Shaping a nanobody against an Asp23 family protein

How does a binder grip a surface that mixes greasy side chains with charged ones? Hydrocarbon is best buried away from water, while a charge is costly to bury unless it finds a partner. This site, on an Asp23 family protein from Actinocatenispora rupis, poses both problems at once, with arginines and a glutamate among the nonpolar residues of its helices and loops.

The target sequence is: MDVMTDPNVAARVLARICRLAAARVPGVAAVTSVAVDPTGVSPRPPGAAVRLDVQVDGTVSAPDAAAAVRAAVRDELARAGFRTTWVDVTVTVLGYPRPR

The starting binder is a nanobody of 120 residues: QVQLQESGGGSVQAGGSLRLSCVASGSVDVILHADWYRQAPGKQRELVAGITLGGGTRYGDFVKGRFTISRDNAKNTVYLQMDSLKPEDTAVYYCAAYLLFPSDSQGDYWGHGTQVTVSS

Folding the sequences together gives this model.
Amino acid sequence: MDVMTDPNVAARVLARICRLAAARVPGVAAVTSVAVDPTGVSPRPPGAAVRLDVQVDGTVSAPDAAAAVRAAVRDELARAGFRTTWVDVTVTVLGYPRPR
Amino acid sequence: QVQLQESGGGSVQAGGSLRLSCVASGSVDVILHADWYRQAPGKQRELVAGITLGGGTRYGDFVKGRFTISRDNAKNTVYLQMDSLKPEDTAVYYCAAYLLFPSDSQGDYWGHGTQVTVSS
């Protein structure tokens, strides 16, 4: 099955790599949702819009975490040949950091 | 174990054609990006062609429309169609790919190369 001829398969692959990229960002405790909308195949290269919900553990500020997640996702999409239309990151800060 | 295996190289007269194949063996889910590089003796390795998951292609300046990269995702295979070959195209051709596995791991891999020889 060709990834580019089945938009559901393409969106799922992109969501997987975006989730992985976001999860590697320091301070991100969880990636609770990822939605990718491949936004147009013309002009080339194709674009993608991404929404992510992440939880952060309070060891990194929410704005810094959001910026780092946006950068990681943008880089990962570029490696897959997608131009990033926009990345919207919603951050939930977990309460006080729990003892580990 | 994951391997990239090139095939389709060989000897051909100038003006001829060859089709190279690069097969990603093992449990590969998706080829996210793939490139062909070449290296002639005494020269640096150079990009020949690349193809992305998004369908974008790129070519080294020397290609000048003579080569075409394509992919067959069902077979985890990338192709390089080489037409109007010149003696200057003589080199070892390497496949490189960025792969996604069912386990959600990712990595960059290189093949061992295939020789292309173009005689006058």

Residues are numbered sequentially along each chain, not by an antibody scheme, and CDR1, CDR2 and CDR3 are the nanobody's binding loops. Each trial makes one or more substitutions in the best design so far, called the reference. All structures and binding effects here are computed, and would need experiments to confirm them.

1. Would Q106Y, in CDR3, be worth keeping for binding? No, predicted binding declines. The binder's Gln106 rests against target Leu20 and hydrogen-bonds to Glu76. The tyrosine variant cannot be placed on the target with confidence, so there are no new contacts to explain the decline, and the starting design remains the reference.

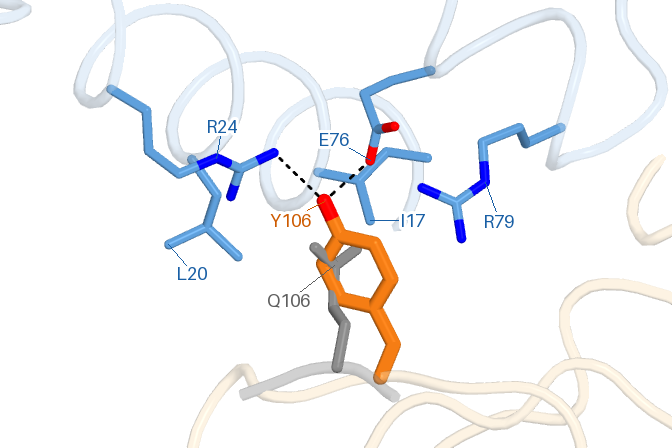
Q106Y is shown with the old side chain in gray, the new one in orange, and target residues, including Leu20, Arg24 and Glu76, in blue. Here and below, any dashes link polar atoms that lie close in one sampled model; the text follows the consensus of the predictions, so the two can differ.

2. Is the L53F variant, altered in CDR2, worse at binding than the reference? No, it is predicted to be better. The binder's Leu53 touches target Val3 and Phe82. Phenylalanine gives up Val3 but lies against Met4, Ala10, Val13, Leu14, Ala80 and Phe82, keeping the backbone hydrogen bond to Ala80. The larger ring probably fills this nonpolar patch more completely, and L53F is carried forward.

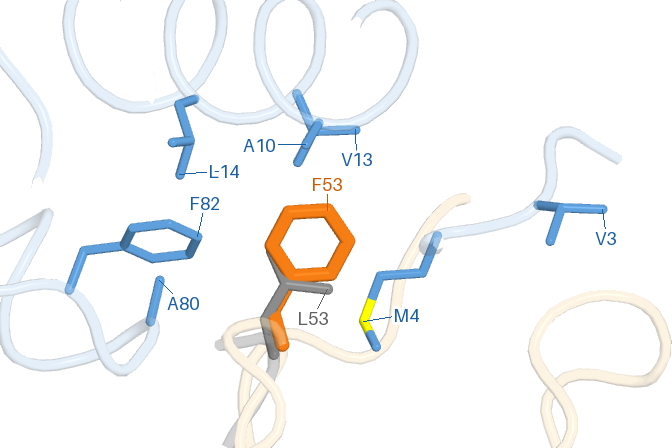
L53F is shown among target Val3, Met4, Ala10, Val13, Leu14, Ala80 and Phe82.

3. How does the CDR3 variant Y98R bind compared with the reference? It is predicted to bind about as well. The binder's Tyr98 hydrogen-bonds to target Glu76 and leans on Arg79, whereas arginine brings a positive charge close to target Arg24 and Arg79. Other contacts go too, including the salt bridge from binder Asp108 to Arg79. These changes look costly and do not explain the even result. Tyr98 stays.

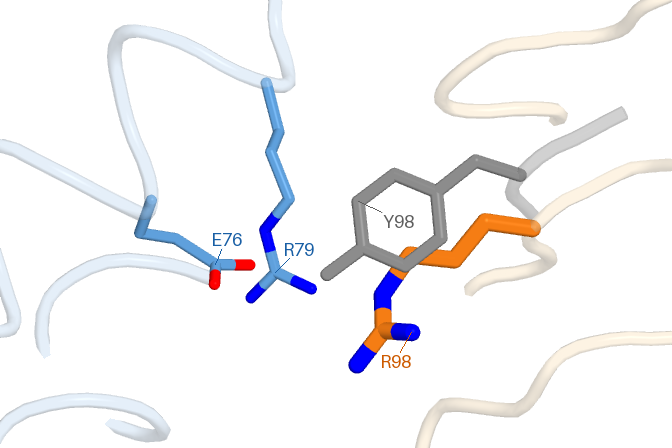
Y98R is shown beside target Glu76 and Arg79.

4. If V30I, G54A, Y98R and Q106Y went in together, across all three loops, would the complex be more or less stable? More stable, by prediction, and all four are carried forward. Binder Ile30 loses valine's contact with target Val13. Ala54 keeps glycine's backbone hydrogen bond to target Ala80 and adds packing against Pro46, Gly81 and Phe82. Arg98 trades tyrosine's contacts for a place near the like charge of target Arg79. Tyr106 retains glutamine's contacts in the reference, with target Leu20, Arg24 and Glu76, and now also packs against Glu76. Neither Y98R nor Q106Y helps alone in the earlier designs, so context may matter, but no single substitution can take the credit.

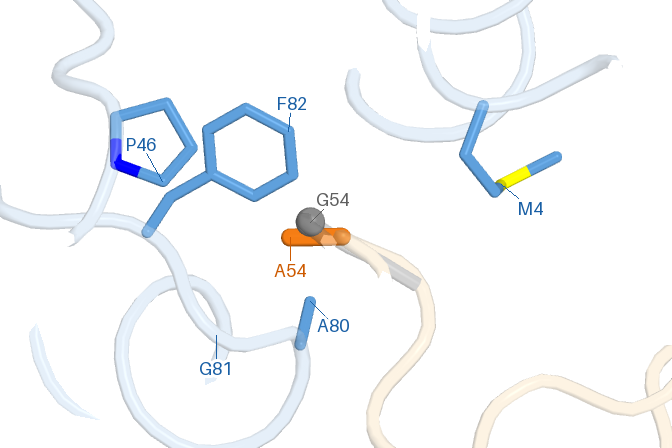
G54A is shown with target Met4, Pro46, Ala80, Gly81 and Phe82.

5. Would T52R, in CDR2, leave the nanobody binding any differently? Yes, it is expected to bind more weakly. Threonine and arginine both sit against target Ala80 and Gly81, so the contacts leave the loss unexplained. A long, positive side chain may be unwelcome so near target Arg79. Thr52 is retained.

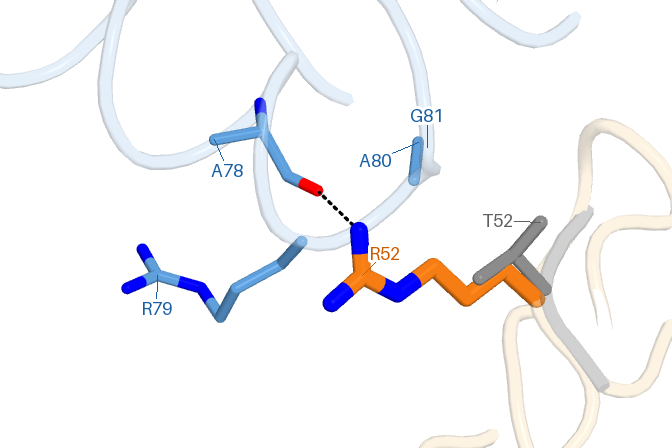
T52R is shown alongside target Ala78, Arg79, Ala80 and Gly81.

6. Would H33E, in CDR1, hurt how the binder sticks? No, it is predicted to help. The binder's His33 only grazes target Arg79, while glutamate lies against that arginine and forms a salt bridge with it. Giving the positive charge a partner is the likely source of the gain, and Glu33 joins the reference.

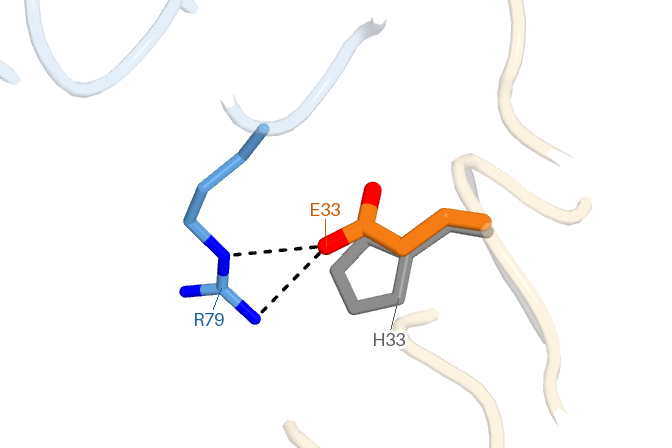
H33E is shown next to target Arg79.

7. Would F53E in CDR2, with D104F, Y106Q and D108Y in CDR3, be worth adopting? No, predicted binding falls steeply. In the reference, Phe53 occupies the nonpolar patch, Tyr106 lies across target Ile17, Leu20, Arg24 and Glu76, and Asp104 and Asp108 pair with target Arg16 and Arg79 respectively. The variant has no reliable bound structure. Putting a charge in a greasy patch while removing salt bridges is plausibly harmful, though the blame cannot be divided.

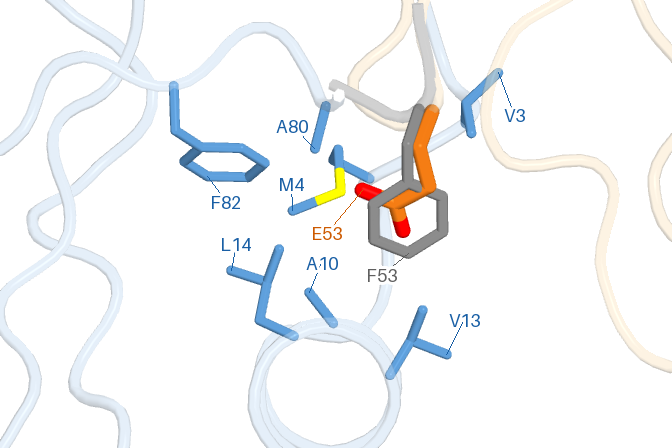
F53E is shown with the variant laid onto the earlier design's pose, near target Val13, Leu14, Ala80 and Phe82.

8. Does the CDR3 variant F101R bind worse than the reference? No, the two are predicted to be comparable. Binder residue 101 hydrogen-bonds to target Arg16 through its backbone, which either amino acid can supply. That probably explains why such a different side chain matters so little. Phe101 stays.

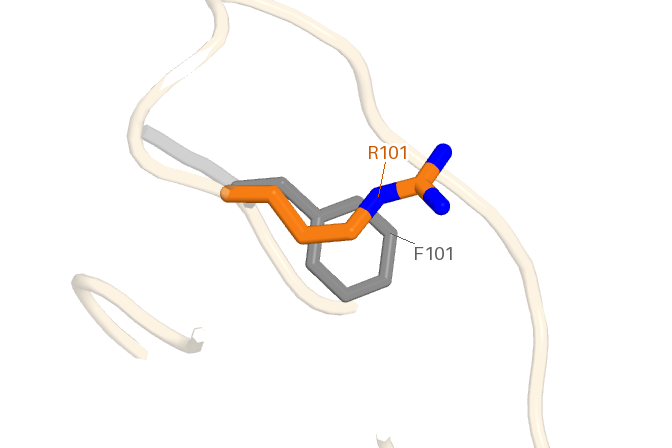
F101R is shown with no target residue close enough to be drawn.

9. How does R98Y, which restores the original CDR3 tyrosine, compare with the reference? It is predicted to bind far more weakly. By now the binder's Arg98 forms a salt bridge with target Glu76 and packs against Arg79 despite their like charges. Tyrosine keeps the packing but offers Glu76 only a hydrogen bond. Binder Phe53 also loses target Leu14, and binder Tyr106 loses Ile17 and its hydrogen bond to Glu76. Since the two residues tie in trial 3, arginine's value seems to depend on the substitutions adopted since, perhaps including Glu33 at target Arg79.

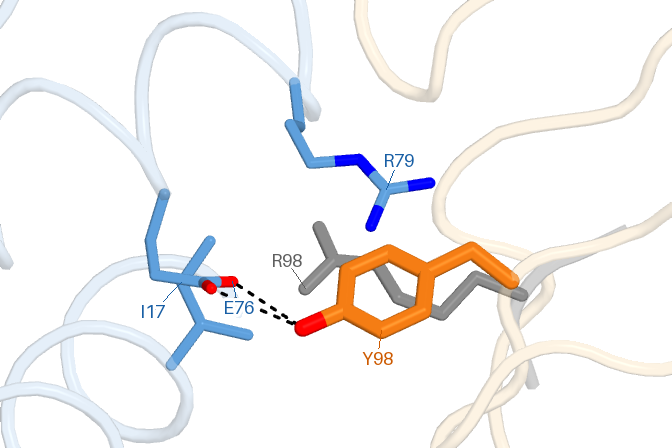
R98Y is shown with target Ile17, Glu76 and Arg79.

10. With P102A in CDR3, would the complex be more or less stable? It is modelled as about equally stable. Proline and alanine each just brush target Arg16, so there appears to be little to gain or lose. The reference keeps Pro102.

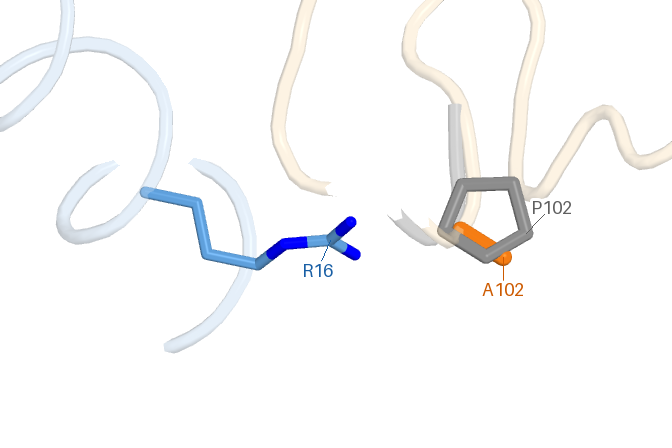
P102A is shown near target Arg16.

11. Would D29S, in CDR1, change how the nanobody binds? No, essentially no difference is predicted. The binder's Asp29 makes a salt bridge with target Arg16, and serine makes no lasting contact. The bridge may be dispensable because binder Asp104 also pairs with that arginine. Asp29 remains.

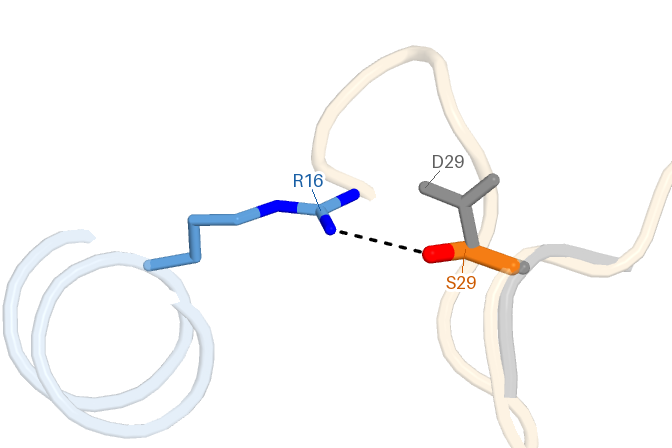
D29S is shown beside target Arg16.

12. Would S105Q, in CDR3, weaken the binder's hold? No, it is expected to have no real effect. The binder's Ser105 scarcely reaches target Leu20, and the longer glutamine does no more, suggesting a position at the edge of the interface. The reference is unchanged.

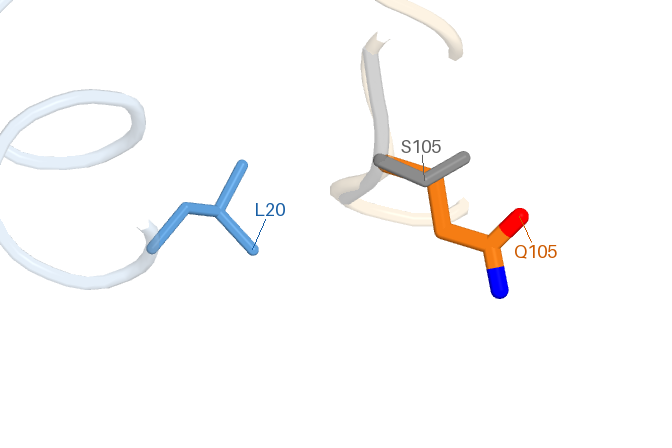
S105Q is shown near target Leu20.

13. Are D29S and E33S in CDR1, together with F53L and A54L in CDR2, worth keeping? No, computed binding drops sharply. The serines remove acids that pair with target Arg16 and Arg79, while the leucines replace the ring and the methyl group that sit against target Phe82. No dependable placement emerges for the variant. D29S alone is tolerated, which points toward the other three substitutions or the combination.

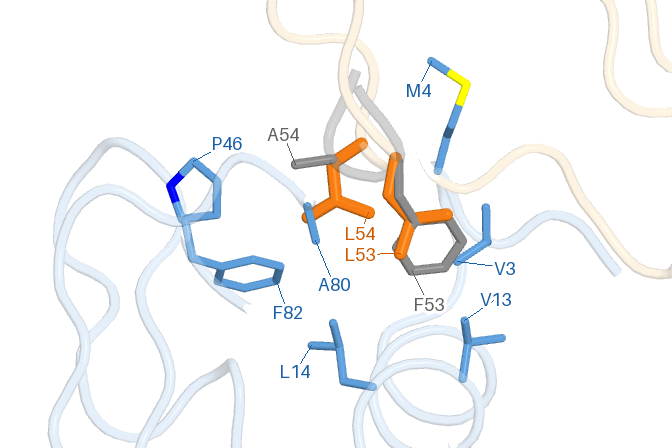
F53L and A54L are shown with target residues including Val13, Leu14, Pro46 and Phe82.

14. Is a variant with E33H, A54G, R98Y and P102R, spanning all three loops, a poorer binder than the reference? Yes, it is predicted to be far poorer. Binder His33 lacks the salt bridge to target Arg79, Gly54 lacks the packing against target Pro46, Gly81 and Phe82, and Tyr98 reduces the salt bridge with target Glu76 to a hydrogen bond. Arg102, like proline, hardly meets target Arg16. R98Y alone causes a large loss, so the cost of the others is uncertain.

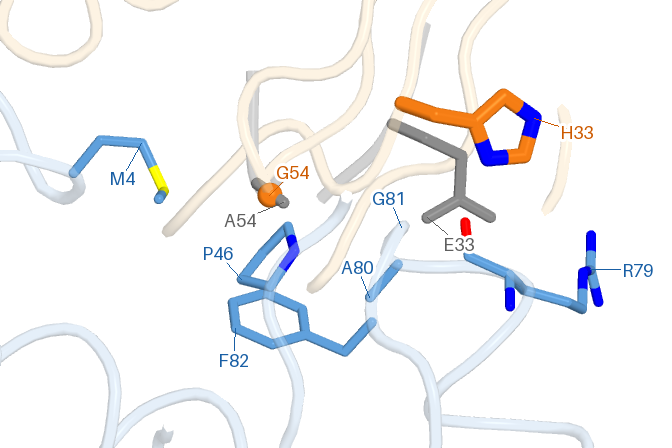
A54G and E33H are shown with target residues including Pro46, Arg79, Gly81 and Phe82.

15. How does the CDR3 variant L100F compare with the reference? Its predicted binding is much weaker. The binder's Leu100 nestles against target Arg16 and Ile17. Phenylalanine keeps both and reaches Leu20, but binder Tyr106 stops packing against target Ile17 and Glu76. The bulkier ring may crowd that tyrosine, gaining a contact at its expense. Leu100 stays.

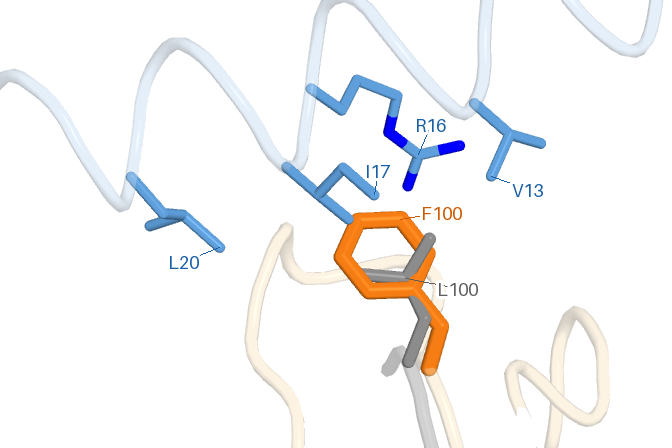
L100F is shown among target Val13, Arg16, Ile17 and Leu20.

16. If R98H went into CDR3, would the complex gain or lose stability? It is predicted to lose stability. Histidine still lies against target Arg79, but the salt bridge to Glu76 disappears. Shorter and mostly uncharged, it probably cannot stand in for arginine, even though it removes the like-charge pairing. Arg98 is retained.

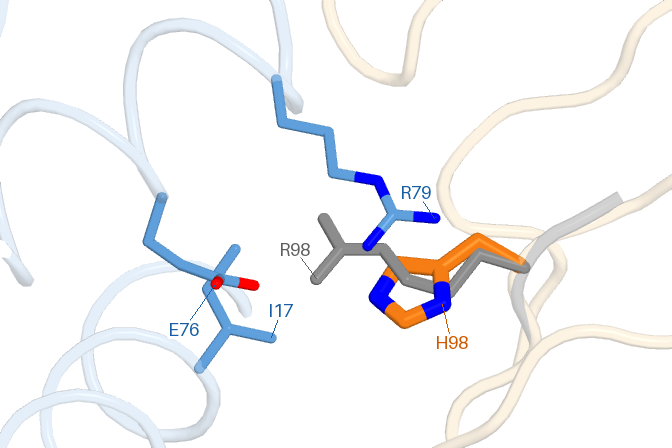
R98H is shown with target Ile17, Glu76 and Arg79.

17. Would D29E, in CDR1, make any difference to binding? No, predicted binding is about the same. Either acid forms the salt bridge with target Arg16. With serine also tolerated, this binder position appears undemanding, and Asp29 stays.

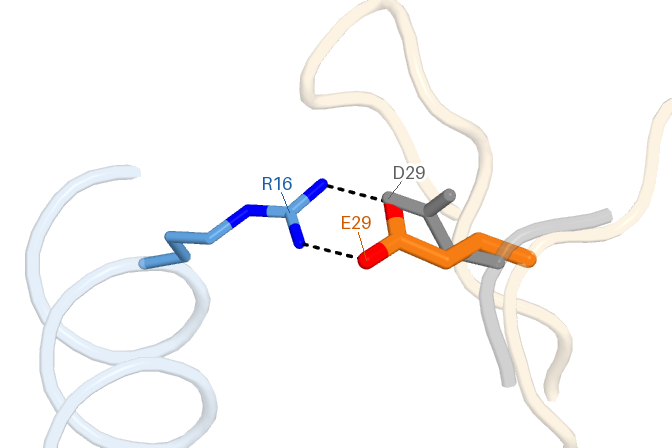
D29E is shown next to target Arg16.

The best design overall is the one from trial 6, carrying V30I, H33E, L53F, G54A, Y98R and Q106Y. It is predicted to bind far better than the starting nanobody, and its interface is modelled with confidence.

Its sequence is: QVQLQESGGGSVQAGGSLRLSCVASGSVDIILEADWYRQAPGKQRELVAGITFAGGTRYGDFVKGRFTISRDNAKNTVYLQMDSLKPEDTAVYYCAARLLFPSDSYGDYWGHGTQVTVSS

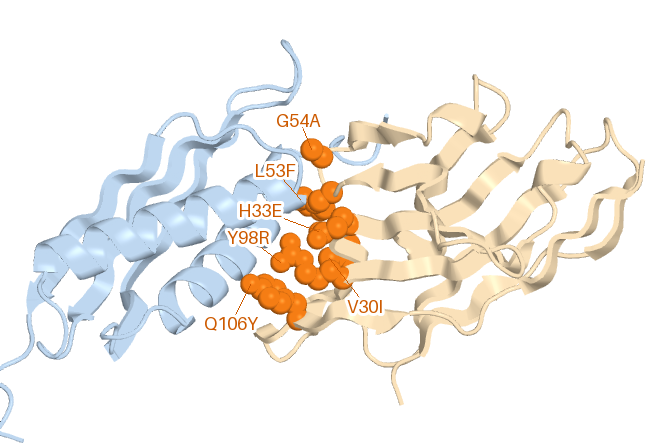
The whole final complex is shown with the target in pale blue, the binder in pale orange, and the side chains that differ from the start as orange spheres.

What does this target want from a binder? In CDR2, the predictions favor phenylalanine at position 53 for the nonpolar patch around target Val13, Leu14 and Phe82. Beside it they favor threonine over arginine at 52, while alanine at 54 adds packing, although it is never tested alone.

Around the target's charges, the predictions favor glutamate at binder position 33 for Arg79 and, in this setting, arginine at 98 for Glu76. Binder Leu100 and Tyr106 cover target Ile17, with the tyrosine succeeding only as part of a combination. Binder Asp104 and Asp108 supply further salt bridges whose separate worth is untested. Positions 29, 101, 102 and 105 tolerate the single substitutions tried.

The predictions argue against arginine at binder position 52, phenylalanine at 100, tyrosine or histidine at 98 once the arginine is paired, and giving up nonpolar packing and salt bridges together.